Interviewer: What chemical problem does this site on the PbsX-like transcriptional regulator from Alcanivoracaceae pose?

Designer: It mixes greasy side chains with charged ones across helices and loops. A binder has to cover the greasy parts while leaving each nearby charge either water or a partner. Every structure and effect here is computed by a predictive model, not measured.

Interviewer: The target sequence is: MKNPKQLIGQRISLLRRARHLTQNDLAEGVGVDSRHISRLETGKYFPSLDTLVTMSKVLGVELQEFFLFPSVETESEMREALVAIAEEAPEPVLREILSFARNQLAQRRGAD

The starting design, a 93-residue minibinder, is: SNEGLTEEEKEEKFLRDFSSAMRKLVRFIKKMMKNYGVTLEELSELWKEVFGGMDQDEFRKLYQEDQENAEEKIEEFKKLVEELAKKKKEENQ

How do they meet?

Designer: Binder helix 1 runs from the target's P4 across F67 to L63 and Q64. Helix 2 reaches the target's L49 and D50, and helix 3 lies against its P4 and F46.

Interviewer: What does F14D/R23N in the binder do to affinity?

Designer: It reduces predicted affinity, so the start remains the running best. In helix 1, F14 rests on the target's P4, while R23 lies along its Q64, F67 and L68 and hydrogen-bonds to the F67 backbone. The variant cannot be placed reliably. Both new side chains are short and polar and probably cover less, but I cannot divide the blame.

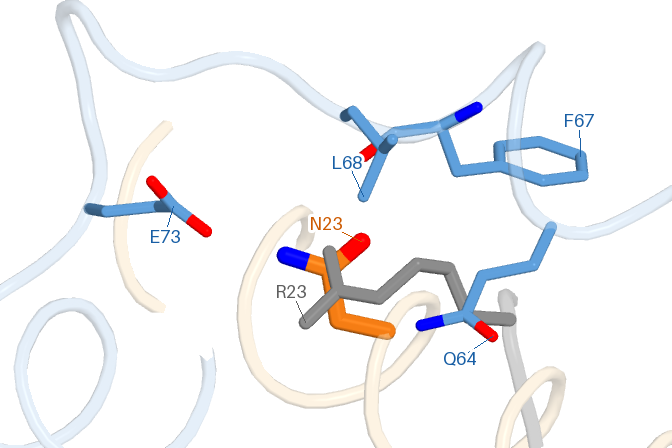
R23N near target Q64, F67 and L68, with the old side chain gray, the new one orange and target residues blue. In every panel, a dashed line is a polar contact in that particular model; the text goes by what most predictions agree on, which may be fewer bonds.

Interviewer: If the W47L variant were built, would it beat the running best?

Designer: Most likely, by the prediction, and it becomes the running best. W47 in helix 2 has no stable contact with the target, whereas leucine just grazes the target's L49. Elsewhere, binder E11 meets target M1, and binder R23 loses its hydrogen bond to the target backbone. The smaller side chain may let helix 2 settle better, though so light a contact explains little.

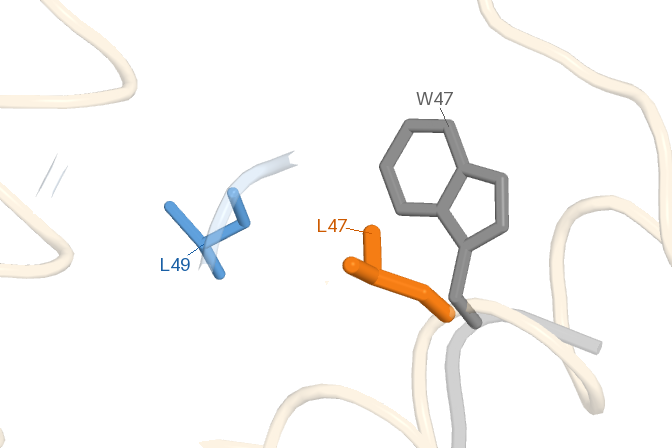
W47L beside target L49.

Interviewer: Is S44K favourable or unfavourable for binding?

Designer: Favourable in the model, and it is carried forward. Serine at this helix 2 position makes no lasting contact, but lysine reaches the target's D50 and forms a salt bridge. That pairing appears to outweigh some costs: binder E41 now sits near the like-charged D50, binder F18 leaves target F46, and binder I29 and L43 leave target L49.

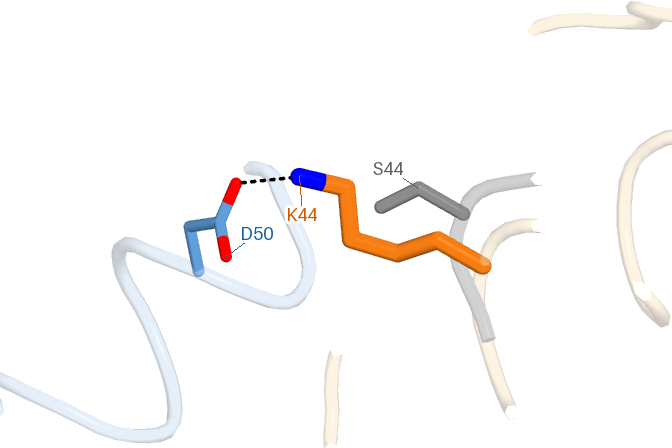
S44K beside target D50.

Interviewer: Tell me plainly whether L47E/R60W helps or harms binding.

Designer: Neither, really, as predicted, so the running best stands. Glutamate at binder position 47 gives up the light touch on target L49. In helix 3, R60 contacts the target's P4 and F46, and tryptophan keeps only P4. Among other shifts, binder D57 gains a salt bridge with target K5 and binder F18 regains F46, while binder F14 loses P4. The gains and losses may cancel.

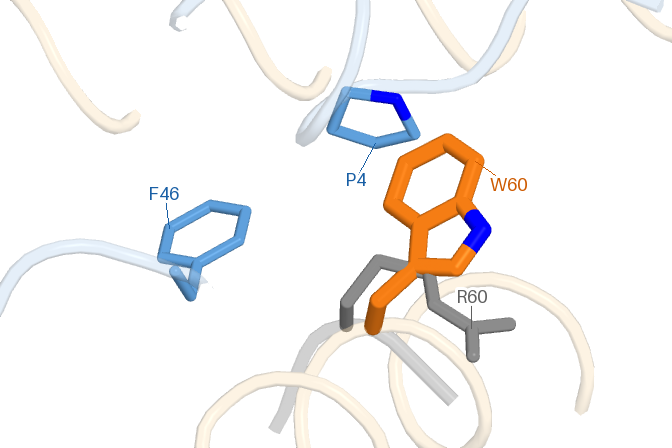
R60W near target P4 and F46.

Interviewer: What happens to affinity with R16V/V26W?

Designer: It is predicted to fall sharply, and the pair is dropped. Both sit in helix 1, R16 against the target's V72 and T74, and V26 among its L63, Q64 and F67. No dependable arrangement emerges for the variant. Tryptophan may be too large for a space that suits valine, or shortening R16 may uncover the target's loop; this step does not separate the two.

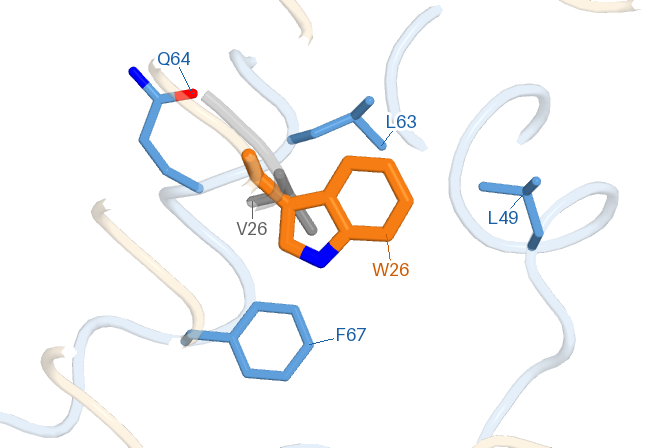
V26W among target L49, L63, Q64 and F67.

Interviewer: Would a binder carrying R23V/L40K outdo the running best?

Designer: Probably not; it is expected to fall far short. In the running best, R23 lies on the target's Q64, F67 and L68 and forms a salt bridge with its E77, while L40 in helix 2 covers the target's L49 and D50. The variant's position is uncertain. Valine lacks arginine's reach and charge, and lysine brings a charge to a partly greasy contact, so either could be responsible.

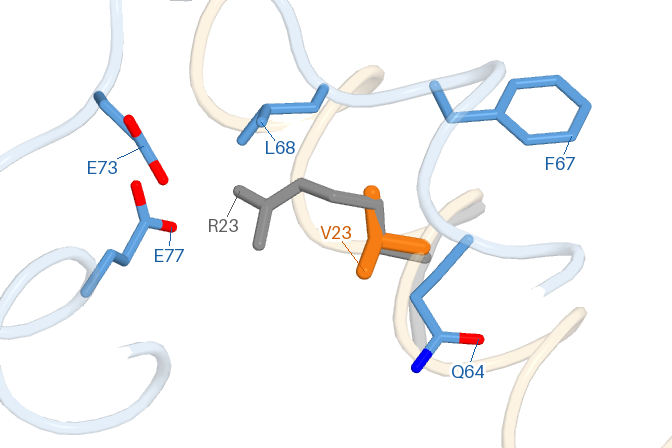
R23V, overlaid on the earlier design's pose, near target Q64, F67, L68 and E77.

Interviewer: State whether S20D/L40A is favourable or unfavourable.

Designer: Strongly unfavourable for predicted binding, so neither is kept. S20 in helix 1 only brushes the target's E77, and aspartate there would put two negative charges close together. Alanine at binder position 40 removes most of the side chain that covers target L49 and D50. Both explanations are inferences from the old contacts, since the model cannot settle on a new complex.

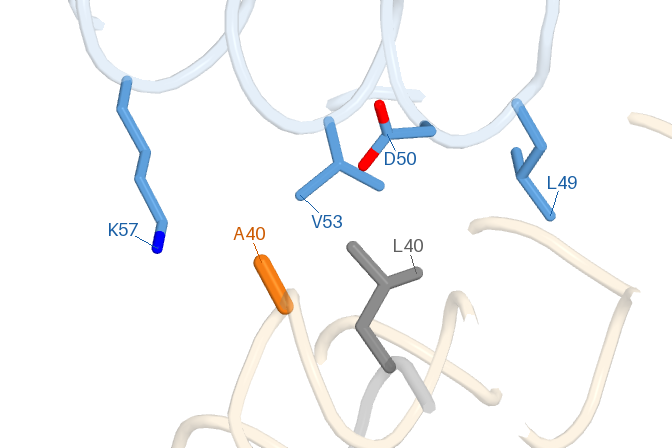
L40A near target L49, D50 and V53.

Interviewer: Does R23H/R27Y help or harm?

Designer: It harms modelled binding badly, and the running best is unchanged. These binder arginines sit a turn apart in helix 1 and both touch the target's Q64, with R23 also pairing with its E77. Stiff, largely uncharged rings may be poor replacements for long, flexible, positive side chains, although the variant gives no trustworthy contacts to check.

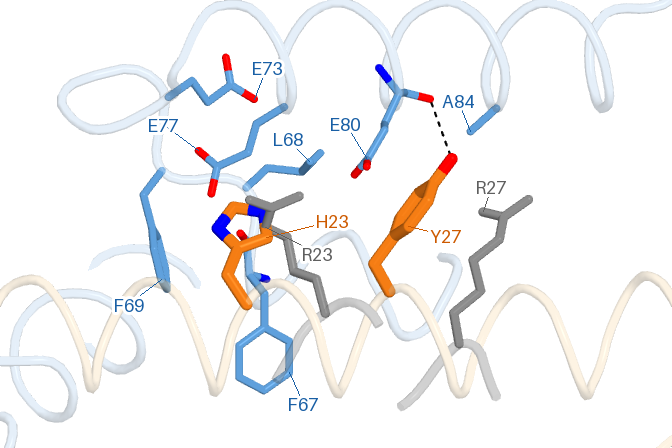
R23H/R27Y with target F67, L68, F69 and E77.

Interviewer: What does S20R/L43I do to affinity?

Designer: It raises predicted affinity, and both substitutions join the running best. Where the binder's serine hardly reaches target E77, arginine makes a salt bridge. In helix 2, L43 has no consistent contact, and isoleucine lightly touches target L49. The charge pair is the more obvious explanation, but this step alone cannot credit it.

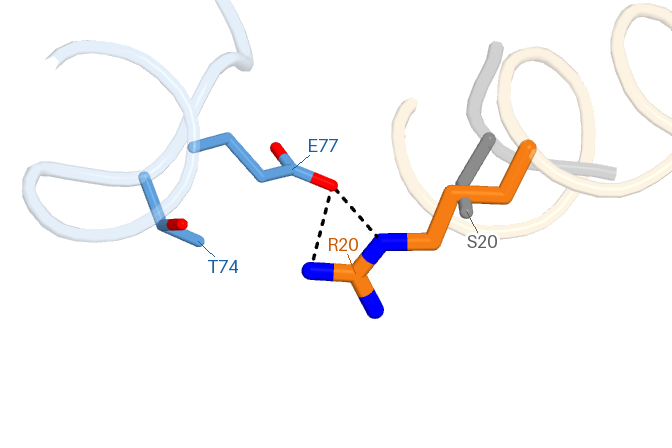
S20R near target T74 and E77.

Interviewer: Assuming R27T/K44M were built, would it bind better than the running best?

Designer: Probably not; it falls short in the prediction and is set aside. Threonine at binder position 27 only skims target Q64, which arginine lies against. Methionine at binder position 44 still touches target D50 but cannot form the salt bridge. Binder E41 is no longer close to D50, yet that relief apparently does not cover the losses.

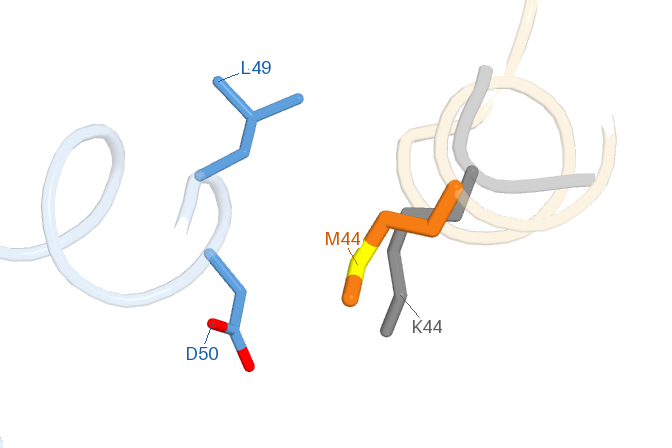
K44M near target L49 and D50.

Interviewer: Is R23K favourable or unfavourable?

Designer: Very unfavourable for computed binding, so arginine stays. With this single change, a binder whose R23 contacts target Q64, F67, L68 and E77 no longer has a convincing placement. Lysine keeps the positive charge, so charge alone seems insufficient. I infer that the site needs arginine's reach and its flat, hydrogen-bonding tip, which also fits the variants carrying asparagine, valine and histidine.

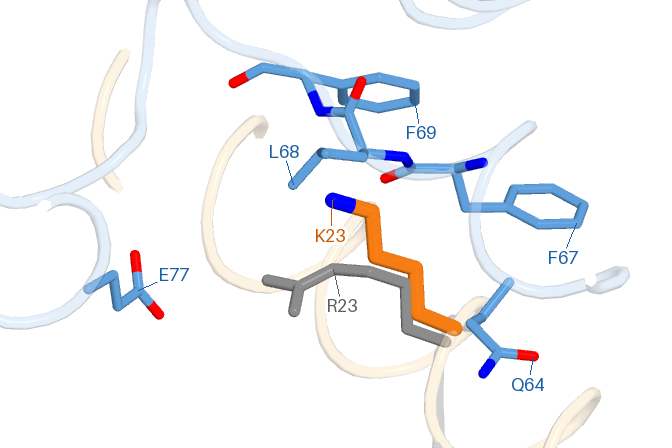
R23K, overlaid on the earlier design's pose, near target Q64, F67, L68 and E77.

Interviewer: Plainly, does D57L help or harm binding?

Designer: It harms it in the model, and aspartate is retained. D57 in helix 3 rests against the target's F46, while leucine holds no steady contact. A greasy residue might seem a natural neighbour for an aromatic ring, but it presumably offers little unless the geometry brings them together.

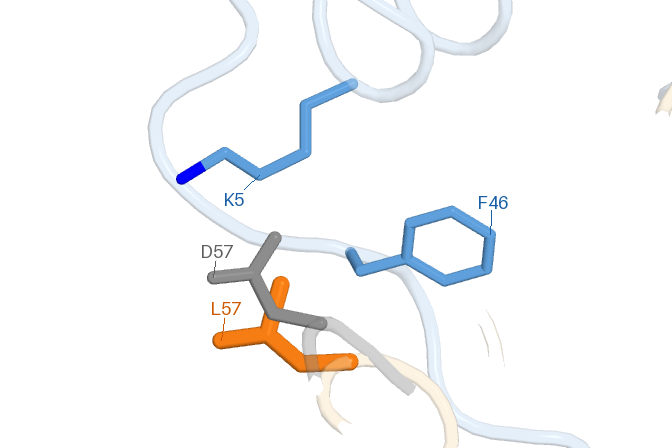
D57L near target K5 and F46.

Interviewer: How does E11V/K44V affect affinity?

Designer: It greatly reduces expected affinity, so the running best holds. E11 in helix 1 touches target M1, and binder K44 pairs with target D50. The variant has no reliable fit. Valine cannot make that salt bridge and is also less comfortable in a helix. Both variants that replace K44 do worse, though each carries a second substitution.

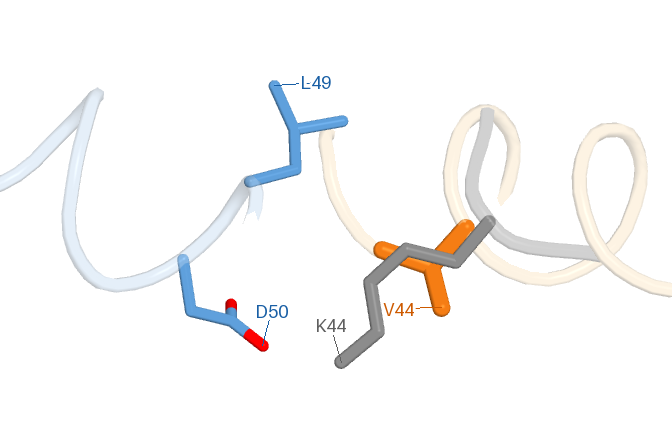
K44V, overlaid on the earlier design's pose, near target L49 and D50.

Interviewer: Would Q56M/R60V, if built, beat the running best?

Designer: Most likely yes, on the prediction, and it takes over as the running best. These helix 3 positions keep their partners: 56 lies on target F46, and 60 on target P4 and F46. Nonpolar side chains now face those nonpolar rings, which plausibly makes burial cheaper. Binder D57 also gains a salt bridge with target K5, while binder K30 loses one with target E62. Neither substitution can take the credit alone.

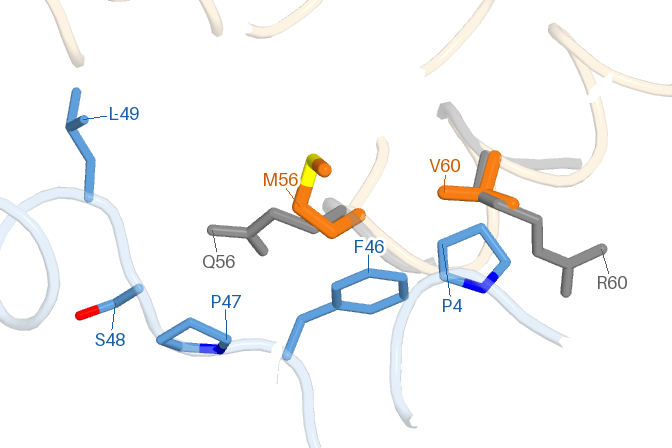
Q56M/R60V near target P4, F46 and L49.

Interviewer: State whether V60F is favourable or unfavourable.

Designer: Unfavourable for predicted binding, so valine remains. Valine touches both P4 and F46 on the target, while phenylalanine touches only P4, and binder F14 loses its own contact there. Tryptophan shows the same contact pattern in the earlier, neutral pair, so a large ring here may crowd its neighbour.

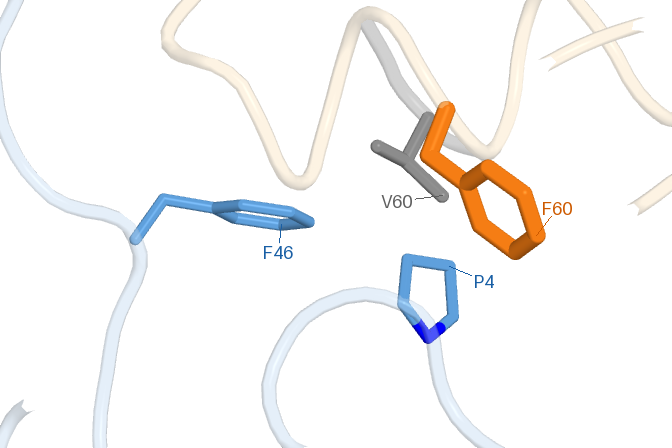
V60F near target P4 and F46.

Interviewer: Tell me whether R20N helps or harms.

Designer: Neither, really; modelled binding is about even, and arginine stays. Asparagine replaces the salt bridge to target E77 with a hydrogen bond. That suggests a polar partner for E77 is enough at this binder position, without a full positive charge.

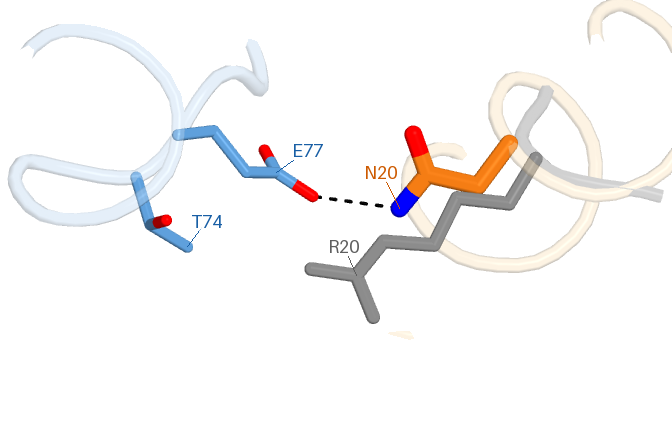
R20N near target T74 and E77.

Interviewer: Which design ranks best overall?

Designer: The one carrying S20R/L43I/S44K/W47L/Q56M/R60V. It is predicted to bind far better than the start, and its interface is modelled with confidence. Its sequence is: SNEGLTEEEKEEKFLRDFSRAMRKLVRFIKKMMKNYGVTLEEIKELLKEVFGGMDMDEFVKLYQEDQENAEEKIEEFKKLVEELAKKKKEENQ

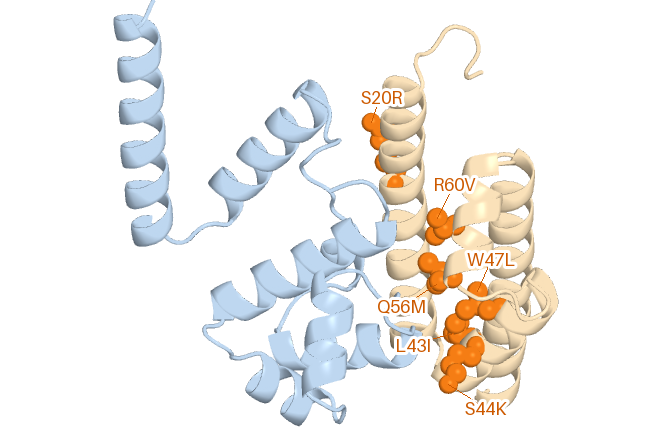
The whole final complex, with the target pale blue, the binder pale orange and side chains that differ from the start as orange spheres.

Interviewer: What does this target want from a binder?

Designer: The predictions favour a helix 1 that lays nonpolar F14, L15 and F18 around the target's P4, and M22 and V26 on its F67, with binder S19 hydrogen-bonding to the F67 backbone. Arginine at binder position 23 is the clearest preference, since even lysine fares far worse.

Around that core, they favour partners for the target's charges: arginine or asparagine at binder position 20 for E77, lysine at 44 for D50, and aspartate at 57 near K5 and F46. Aliphatic side chains suit binder positions 40, 43 and 47 near the target's L49, and methionine at 56 with valine at 60 suits its F46 and P4 patch.

They argue against phenylalanine at binder position 60 and leaucine-like bulk at 57, where leucine is the only replacement tried. With less certainty, because those substitutions come in pairs, they also discourage a large ring at 26, an acid at 14 or 20, a small or charged residue at 40, and losing the charge at 44.